Mutations in an antibody Fv directed against Cro repressor

Target, Cro repressor: MNLIKEAVLLAGGTSKAAKACGVSPRAVNKWVRNGRLPRTEHSGETNHAQRLSEASGGSFSAAELLRLLKASVHGEEVTRLGTDGSALNVPVQASSVEVAP

Starting Fv, numbered sequentially along VH and VL: VH: QVQLVQSGAEVKKPGASVKVSCKAFGYNFLLYFIHWVRQAPGQGLEWVGWIVPGIPMKKYAQKFQGRVTMTRDTSISTAYMELSRLRSDDTAVYYCARAYVFRNTGRLDVWGQGTMVTVSS VL: DIQMTQSPSSVSASVGDRVTIACRASQDIDDDLNWYQQRPGKAPQLLIYAADRLHSGVPSRFSGSGSGTDFTLTINSLQPEDFATYYCQQTDVTPLTFGGGTKLEIK

The two are predicted to dock like this:
Amino acid sequence: MNLIKEAVLLAGGTSKAAKACGVSPRAVNKWVRNGRLPRTEHSGETNHAQRLSEASGGSFSAAELLRLLKASVHGEEVTRLGTDGSALNVPVQASSVEVAP
Amino acid sequence: QVQLVQSGAEVKKPGASVKVSCKAFGYNFLLYFIHWVRQAPGQGLEWVGWIVPGIPMKKYAQKFQGRVTMTRDTSISTAYMELSRLRSDDTAVYYCARAYVFRNTGRLDVWGQGTMVTVSS
Amino acid sequence: DIQMTQSPSSVSASVGDRVTIACRASQDIDDDLNWYQQRPGKAPQLLIYAADRLHSGVPSRFSGSGSGTDFTLTINSLQPEDFATYYCQQTDVTPLTFGGGTKLEIK
Repeated sequence: MNLIKEAVLLAGGTSKAAKACGVSPRAVNKWVRNGRLPRTEHSGETNHAQRLSEASGGSFSAAELLRLLKASVHGEEVTRLGTDGSALNVPVQASSVEVAP
Repeated sequence: QVQLVQSGAEVKKPGASVKVSCKAFGYNFLLYFIHWVRQAPGQGLEWVGWIVPGIPMKKYAQKFQGRVTMTRDTSISTAYMELSRLRSDDTAVYYCARAYVFRNTGRLDVWGQGTMVTVSS
Repeated sequence: DIQMTQSPSSVSASVGDRVTIACRASQDIDDDLNWYQQRPGKAPQLLIYAADRLHSGVPSRFSGSGSGTDFTLTINSLQPEDFATYYCQQTDVTPLTFGGGTKLEIK
């Protein structure tokens, strides 16, 4: 279980998510396995998060999902520190979330 | 220092509603699922649902669909679970627990102390 | 829904013993299996995640094994504080489901 798998299920499952995003079901399964969207989503070349949100009937915000997924790249180190109890309020940079990988 | 602190015990009549709170301390509230798990007296653990506070995104077990609402207030790092149309078999300790949103997202590594909800005539 | 079957439902053992607890999933869940310890009157605590990974701060006498449908929790050299109920939990798909529990008692 991971955040991408849950977003795909909310969009109606692998087949519906693939159709909504204009990709193969194999590509969606890869996203689920890796727990992330492709680099083209983070560069803004694709809009998969938006398509998933639309397929889900708007049950989650595409912008907030993408922001959280970008925090995963930076926040992996922050979260390990946080789960160790060492750091409070380590910011997730909004510009990094929205723009960077 | 990482902890989840829940609201106190509740006694309710059948047909009423209950709202349990879960306040997070010592970590980034937005990066973790809050799962709700209940345990009837002398019984095992039953998953109620989850919320991702930062989005938000949420999911409920089918058994509770239509009776449970999960919300949060990010300004006070607090999650809520409201269960309506209570029945005697909703009597349980209700736990909140966190899981990291990006991997091992069912790994419940920190639990609240539990909130006893008693439903009786 | 994935059903998790735990056995035995209870076990009596002495301090210093090795105890094994089995958990079986109704379908393949890969390694998406966690173990929890619950002491009387307390919330559950995570012991093992991803079938065989020890959670931070958990003593090395605890170990997990298995993949697919069959999983085992092993407690080597039982200590007095290990009296508790143990639950397995699958995290492959929602609803998340738990085994029925194994109550560990001292002889």

Nothing was measured in the laboratory; all structures and changes in binding were computational predictions.

1. With VH G26→Y and VH I55→K, the Fv was predicted to bind much more weakly. VH G26 had made no stable contact, whereas VH I55 in CDR-H2 had rested against target L3, F60, E64, L65 and L68. A charge on this largely hydrophobic patch was the likelier cause, although the mutations were not separated and the variant could not be placed reliably.

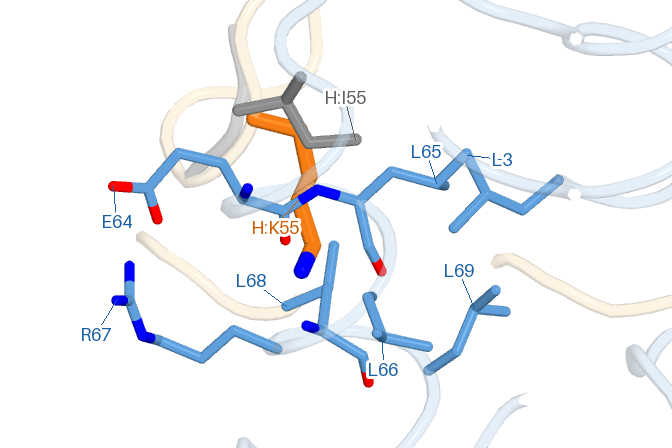
VH I55→K overlaid on the parent pose near target L3, E64, L65 and L68, with the old side chain gray, the new orange and the target blue. Throughout, dashed lines are the polar contacts of just the one model drawn; only those that persist from model to model count as bonds in the text.

2. The CDR-H2 mutations VH V52→I and G54→R left predicted binding about the same. Isoleucine, like valine, only grazed target L3 and L68. The arginine formed a salt bridge with target E64 and lay against L68, but the pose moved and VH I55 lost target L3, perhaps cancelling the gain.

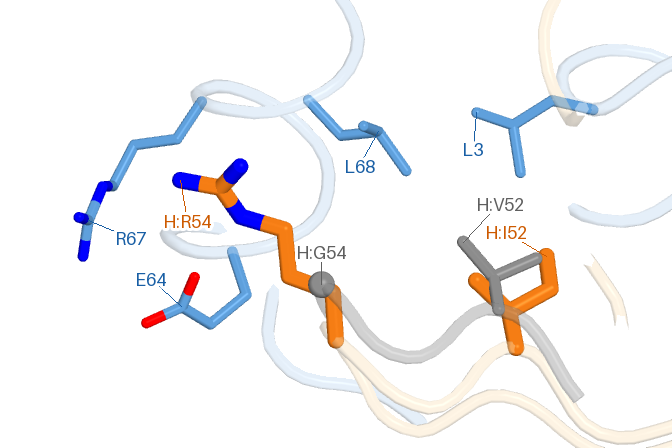
VH V52→I and G54→R beside target L3, E64, R67 and L68.

3. Combining VH W50→K with VH M57→I gave a variant predicted to bind far more weakly. In CDR-H2, W50 had leaned on target E6, and M57 on target L3, A7, L10 and F60. No dependable pose emerged, and either mutation could have disrupted this packing.

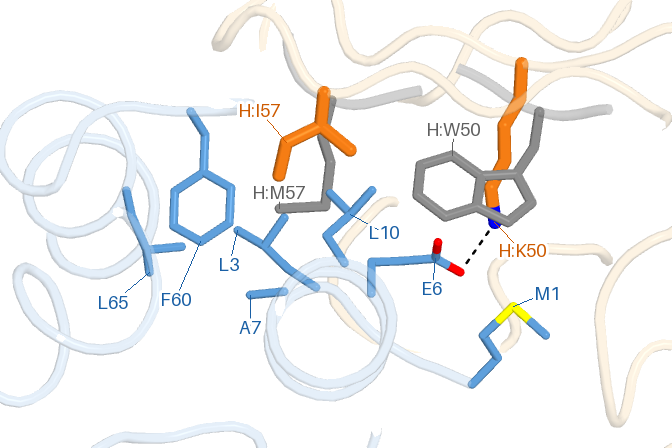
VH W50→K and M57→I with target L3, E6, A7, L10 and F60.

4. Carrying VH W50→K alone, the Fv was predicted to bind more weakly. Lysine might in principle have paired with target E6, but no reliable pose was found, suggesting that the broad tryptophan ring mattered more than a complementary charge. The larger loss in step 3 implied an added cost from VH M57→I.

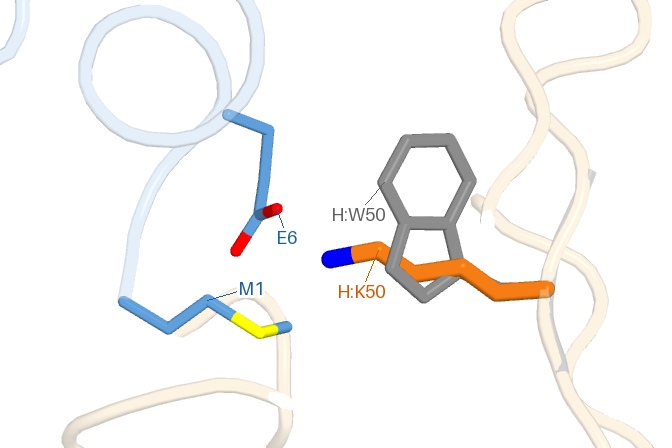
VH W50→K overlaid on the parent pose beside target M1 and E6.

5. After VH G106→V and VL L96→P, the Fv was predicted to bind much more weakly. Both original residues had met target M1, the CDR-H3 glycine lightly and the CDR-L3 leucine closely. Valine may have crowded the target's N-terminus, or proline distorted CDR-L3; the pose was too uncertain to tell.

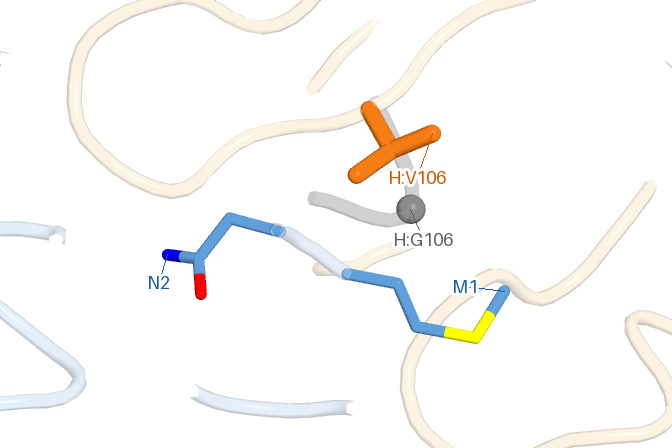
VH G106→V next to target M1 and N2.

6. The variant with VH V101→L and R107→W, both in CDR-H3, was predicted to bind more tightly and became the parent sequence. Where valine had only brushed target L3 and L68, leucine packed against L3 and shared a backbone hydrogen bond with it. The tryptophan skimmed target D84 and G85. In the altered pose, VH F33 reached target N2 and E6 and VH H35 reached M1, while VH T105 stopped packing against M1 and N2. A closer fit around the target's N-terminus plausibly helped, but neither mutation could be credited alone.

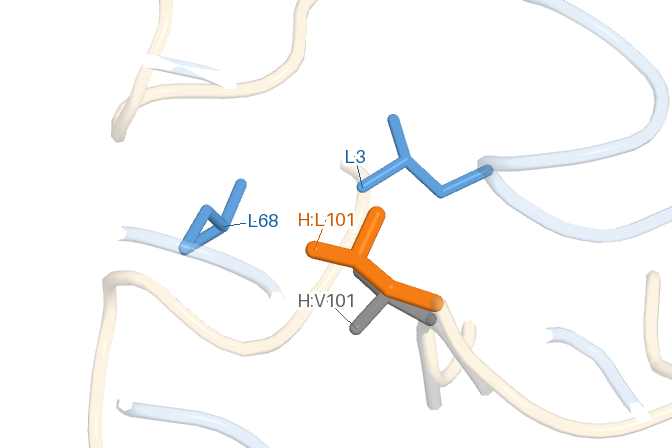
VH V101→L beside target L3 and L68.

7. VH R103→G produced an Fv predicted to bind more tightly, and was carried forward. The arginine's salt bridge to target E76 gave way to hydrogen bonds from the glycine backbone to target N2 and the backbone of G35. VH L31 gained target L68 and A71, and VH F33 exchanged target E6 for L3. A small, flexible residue probably let CDR-H3 settle closer.

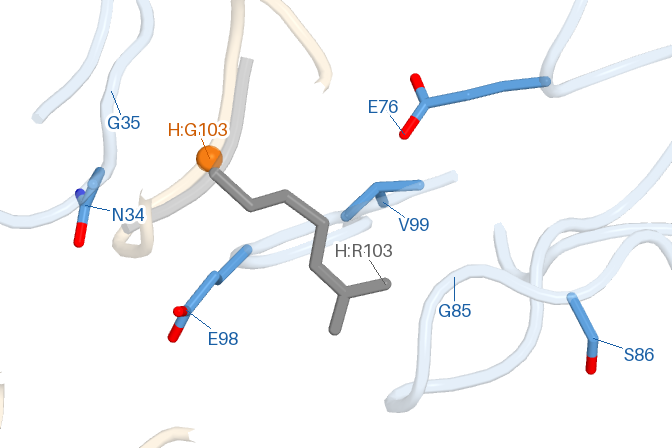
VH R103→G with target N34, G35 and E76.

8. Predicted binding was essentially unchanged by VL H55→A with VL S56→D. Neither CDR-L2 position had held a steady contact, and the aspartate only grazed target Q93 and S95, consistent with a peripheral role for this loop.

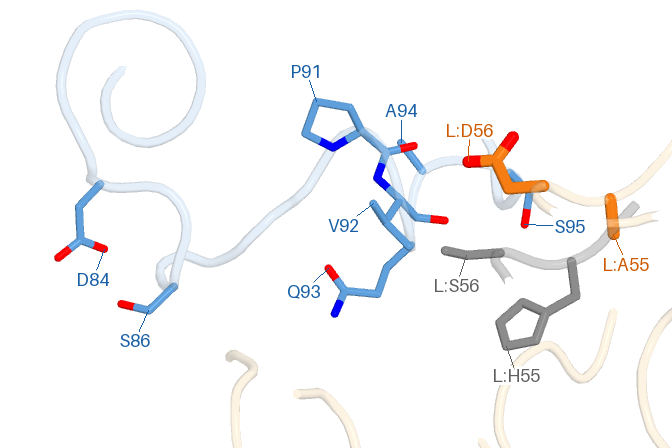
VL H55→A and S56→D near target D84, Q93 and S95.

9. With VH W107→H, the Fv was predicted to bind about as tightly as the parent sequence. Neither ring engaged the target consistently. The pose moved and VH G103 lost its hydrogen bond to target G35, apparently at little cost.

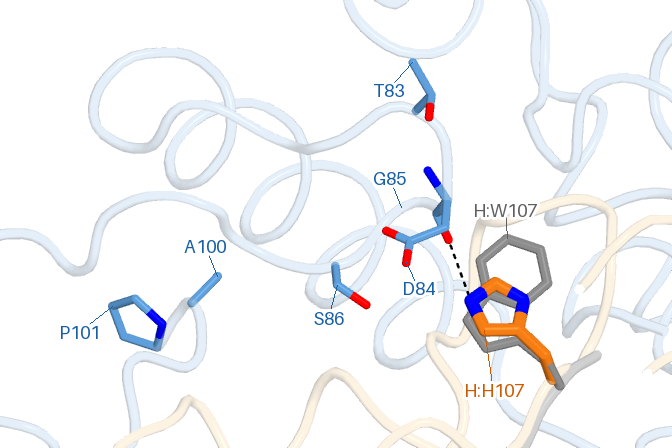
VH W107→H near target T83, D84, G85 and S86.

10. The VH W107→V variant was predicted to bind far more weakly. Valine also lacked a stable contact, but VH L31 in CDR-H1 came away from target L68, A71 and S72. Since histidine had been tolerated, a flat ring at VH 107 may have supported the loop arrangement in a way that a β-branched residue could not.

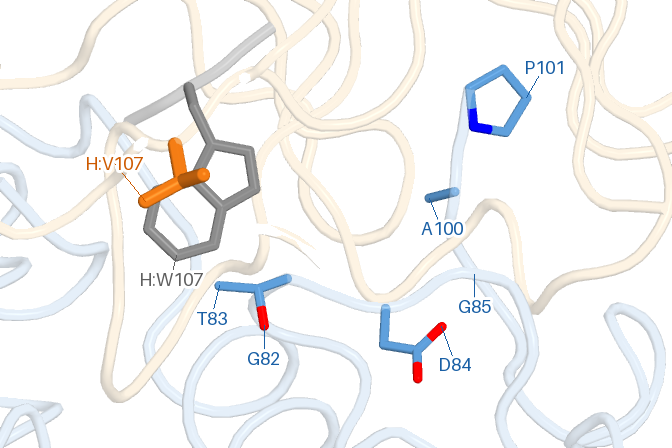
VH W107→V near target G82, T83, D84 and G85.

11. Pairing VH Y100→L with VL D92→S yielded an Fv predicted to bind much more weakly. The CDR-H3 tyrosine had brushed target S72, whereas leucine lay against T79. In CDR-L3, serine kept the backbone hydrogen bond to target K5 but not the salt bridge. VH F33 regained target E6, yet VH L31 again lost L68, A71 and S72, which may have been the costlier change.

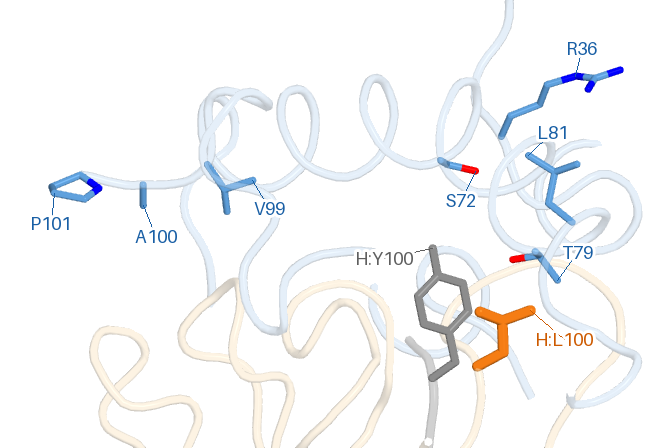
VH Y100→L with target R36, S72, T79 and L81.

12. With VH Y100→N and the reversion VH L101→V, the design was predicted to bind far more weakly. Asparagine found no lasting contact, while valine retained both the packing and the backbone bond with target L3. These local contacts explained little, but VH L31 lost target A71 and S72, and VH F102 lost L3, suggesting that the smaller side chains seated the Fv less well.

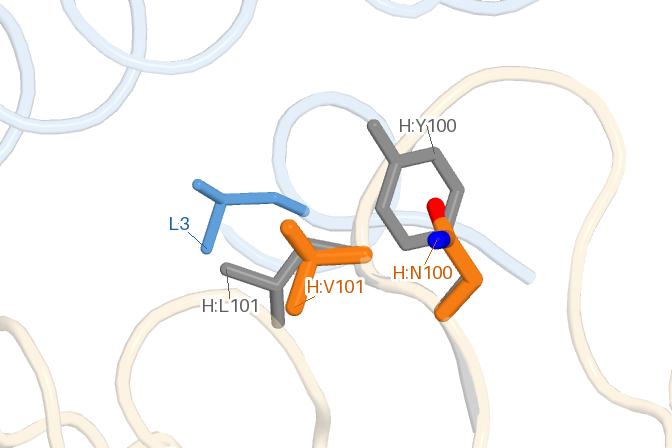
VH Y100→N and L101→V beside target L3, with the parent overlaid on the new pose.

13. An Fv bearing VH M57→D and VH D109→I was predicted to bind much more weakly. The methionine had nestled among target L3, L10 and F60, whereas VH D109 had no regular partner on the target. Burying a carboxylate among those nonpolar residues was probably unfavorable, although no trustworthy pose was obtained and an effect of the isoleucine on CDR-H3 remained possible.

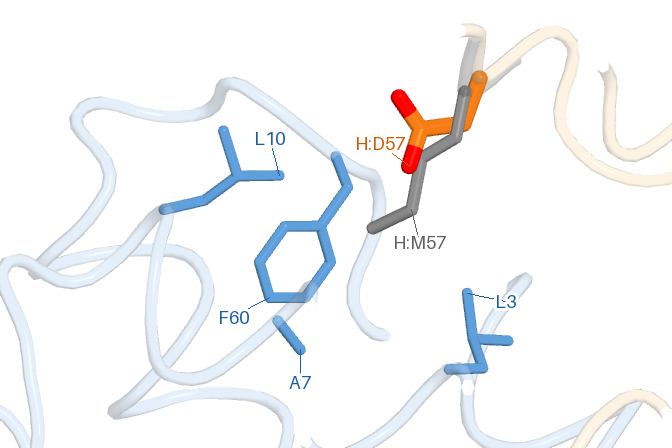
VH M57→D overlaid on the parent pose among target L3, A7, L10 and F60.

14. VH Y100→M together with VL D92→E made little difference to predicted binding. Methionine had no steady contact, and glutamate kept only the backbone bond to target K5, so the salt bridge appeared dispensable here. VH F102 gained target L65, VH M57 lost L10, and VH L31 lost only S72. Unlike in steps 10 to 12, VH L31 stayed on target A71, which may have contributed to the tolerance.

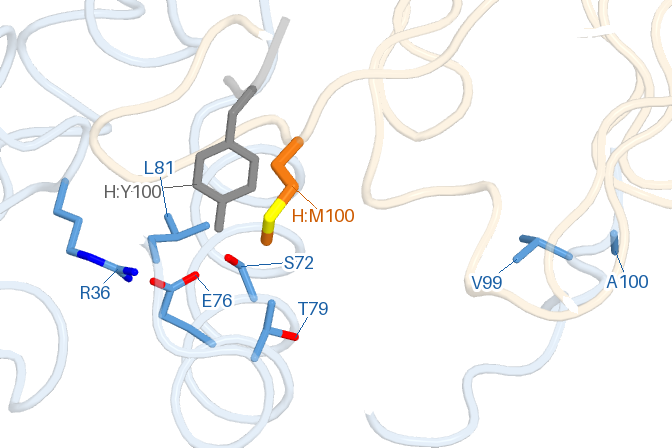
VH Y100→M with target R36, S72, E76 and T79.

15. Following VH I55→M, the Fv was predicted to bind more tightly, and the mutation joined the parent sequence. Methionine covered the same target residues as isoleucine: F60, E64, L65 and L68. The neighboring VH G54 backbone, however, gained a hydrogen bond to target R67. An unbranched hydrophobic chain may have let CDR-H2 fit this helix better.

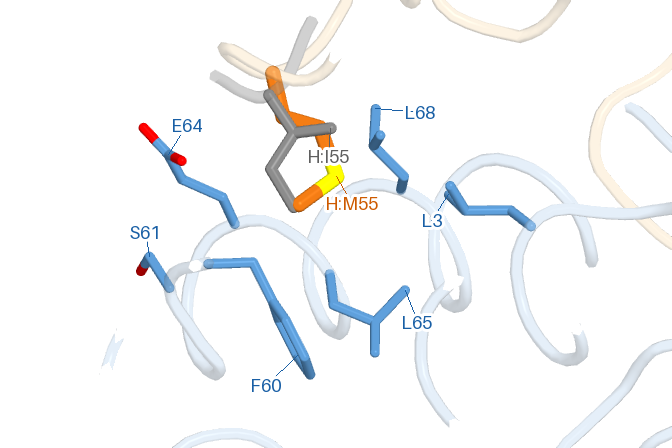
VH I55→M against target F60, E64, L65 and L68.

16. VH W50→L gave a design predicted to bind more weakly. Tryptophan had spanned target M1 and E6, but leucine reached only M1, and a new contact between VH M55 and target L3 did not compensate. Taken with step 4, this suggested that the position needed a large ring and not merely hydrophobicity.

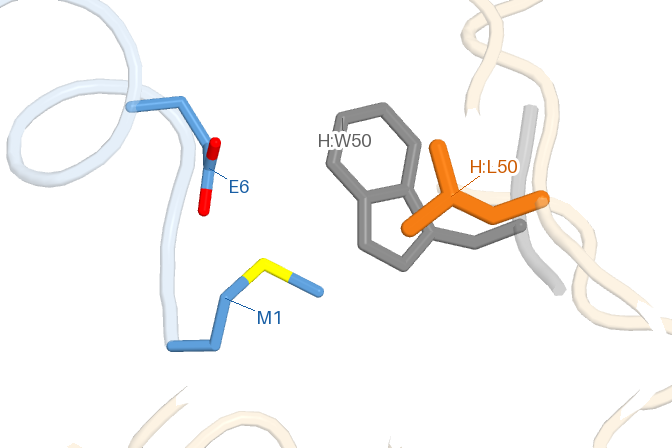
VH W50→L beside target M1 and E6.

17. The combination of VH G103→A and VL D31→R was predicted to bind much like the parent sequence. The backbone at VH 103 bonded to target N2 instead of G35, and neither CDR-L1 residue held the target. VH M55 gained target L3 while VH G54 lost its bond to R67, changes that may have balanced out.

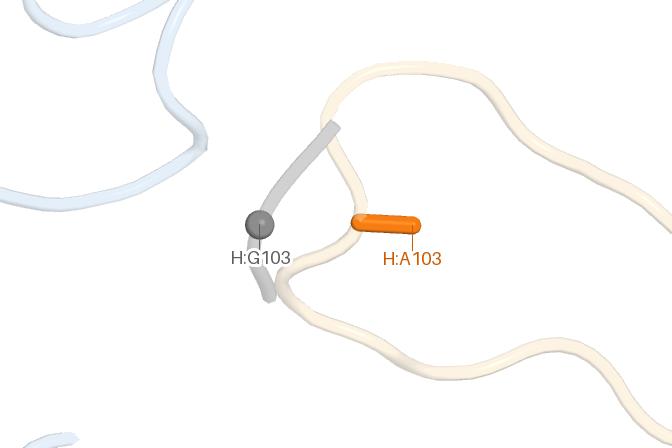
VH G103→A, with the parent overlaid on the new pose.

18. VL H55→S had no appreciable effect on predicted binding. Neither histidine nor serine made a persistent contact, in agreement with step 8. VH M57 slipped off target L10, a loss also tolerated in step 14.

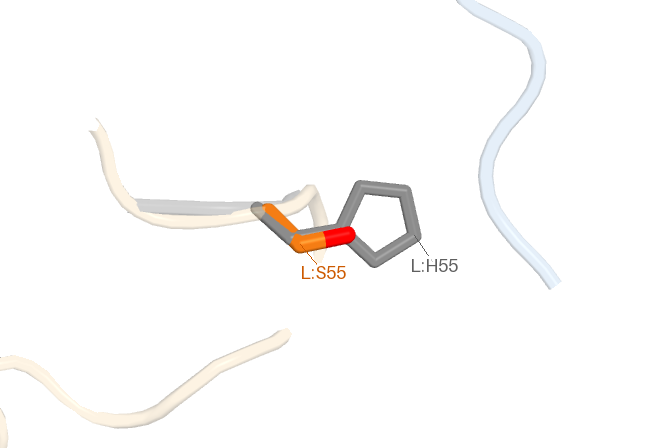
VL H55→S, with the parent overlaid on the new pose.

The best design arose in step 15. It carried VH I55→M, V101→L, R103→G and R107→W, had a confidently modelled interface, and was predicted to bind far more tightly than the starting Fv.

Final sequence: VH: QVQLVQSGAEVKKPGASVKVSCKAFGYNFLLYFIHWVRQAPGQGLEWVGWIVPGMPMKKYAQKFQGRVTMTRDTSISTAYMELSRLRSDDTAVYYCARAYLFGNTGWLDVWGQGTMVTVSS VL: DIQMTQSPSSVSASVGDRVTIACRASQDIDDDLNWYQQRPGKAPQLLIYAADRLHSGVPSRFSGSGSGTDFTLTINSLQPEDFATYYCQQTDVTPLTFGGGTKLEIK

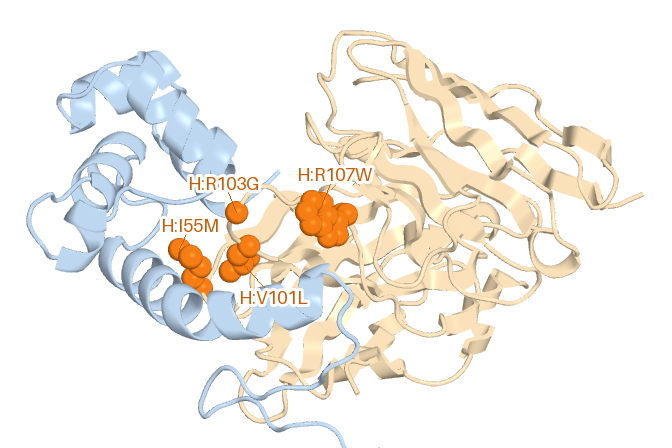
The final complex, with the target pale blue, the Fv pale orange and the mutated side chains as orange spheres.

Overall, the predictions favored a binder that covered the hydrophobic surface formed by target L3, F60, L65 and L68. Flexible, nonpolar methionines suited VH 55 and 57, alongside leucine at VH 101 and the unmutated phenylalanine at VH 102, while VH L31 extended the coverage to target A71 and S72. The target's N-terminal segment was held by aromatic VH F33 and W50, by VL L96, and by backbone hydrogen bonds from VH L101, VH T105 and VL T91. Salt bridges linked VH K59 to target E6 and VL D92 to target K5, although added or retained ion pairs did not reliably improve predicted binding. A small residue was favored at VH 103, and a ring at VH 107 despite its lack of steady contact.

The predictions argued against replacing the rings at VH 50 or 107 with smaller nonaromatic side chains, and against changes that lifted VH L31 off the target helix. Less certainly, because the mutations came in pairs, they also disfavored charge at VH 55 or 57, leucine or asparagine at VH 100, and added bulk or proline beside target M1.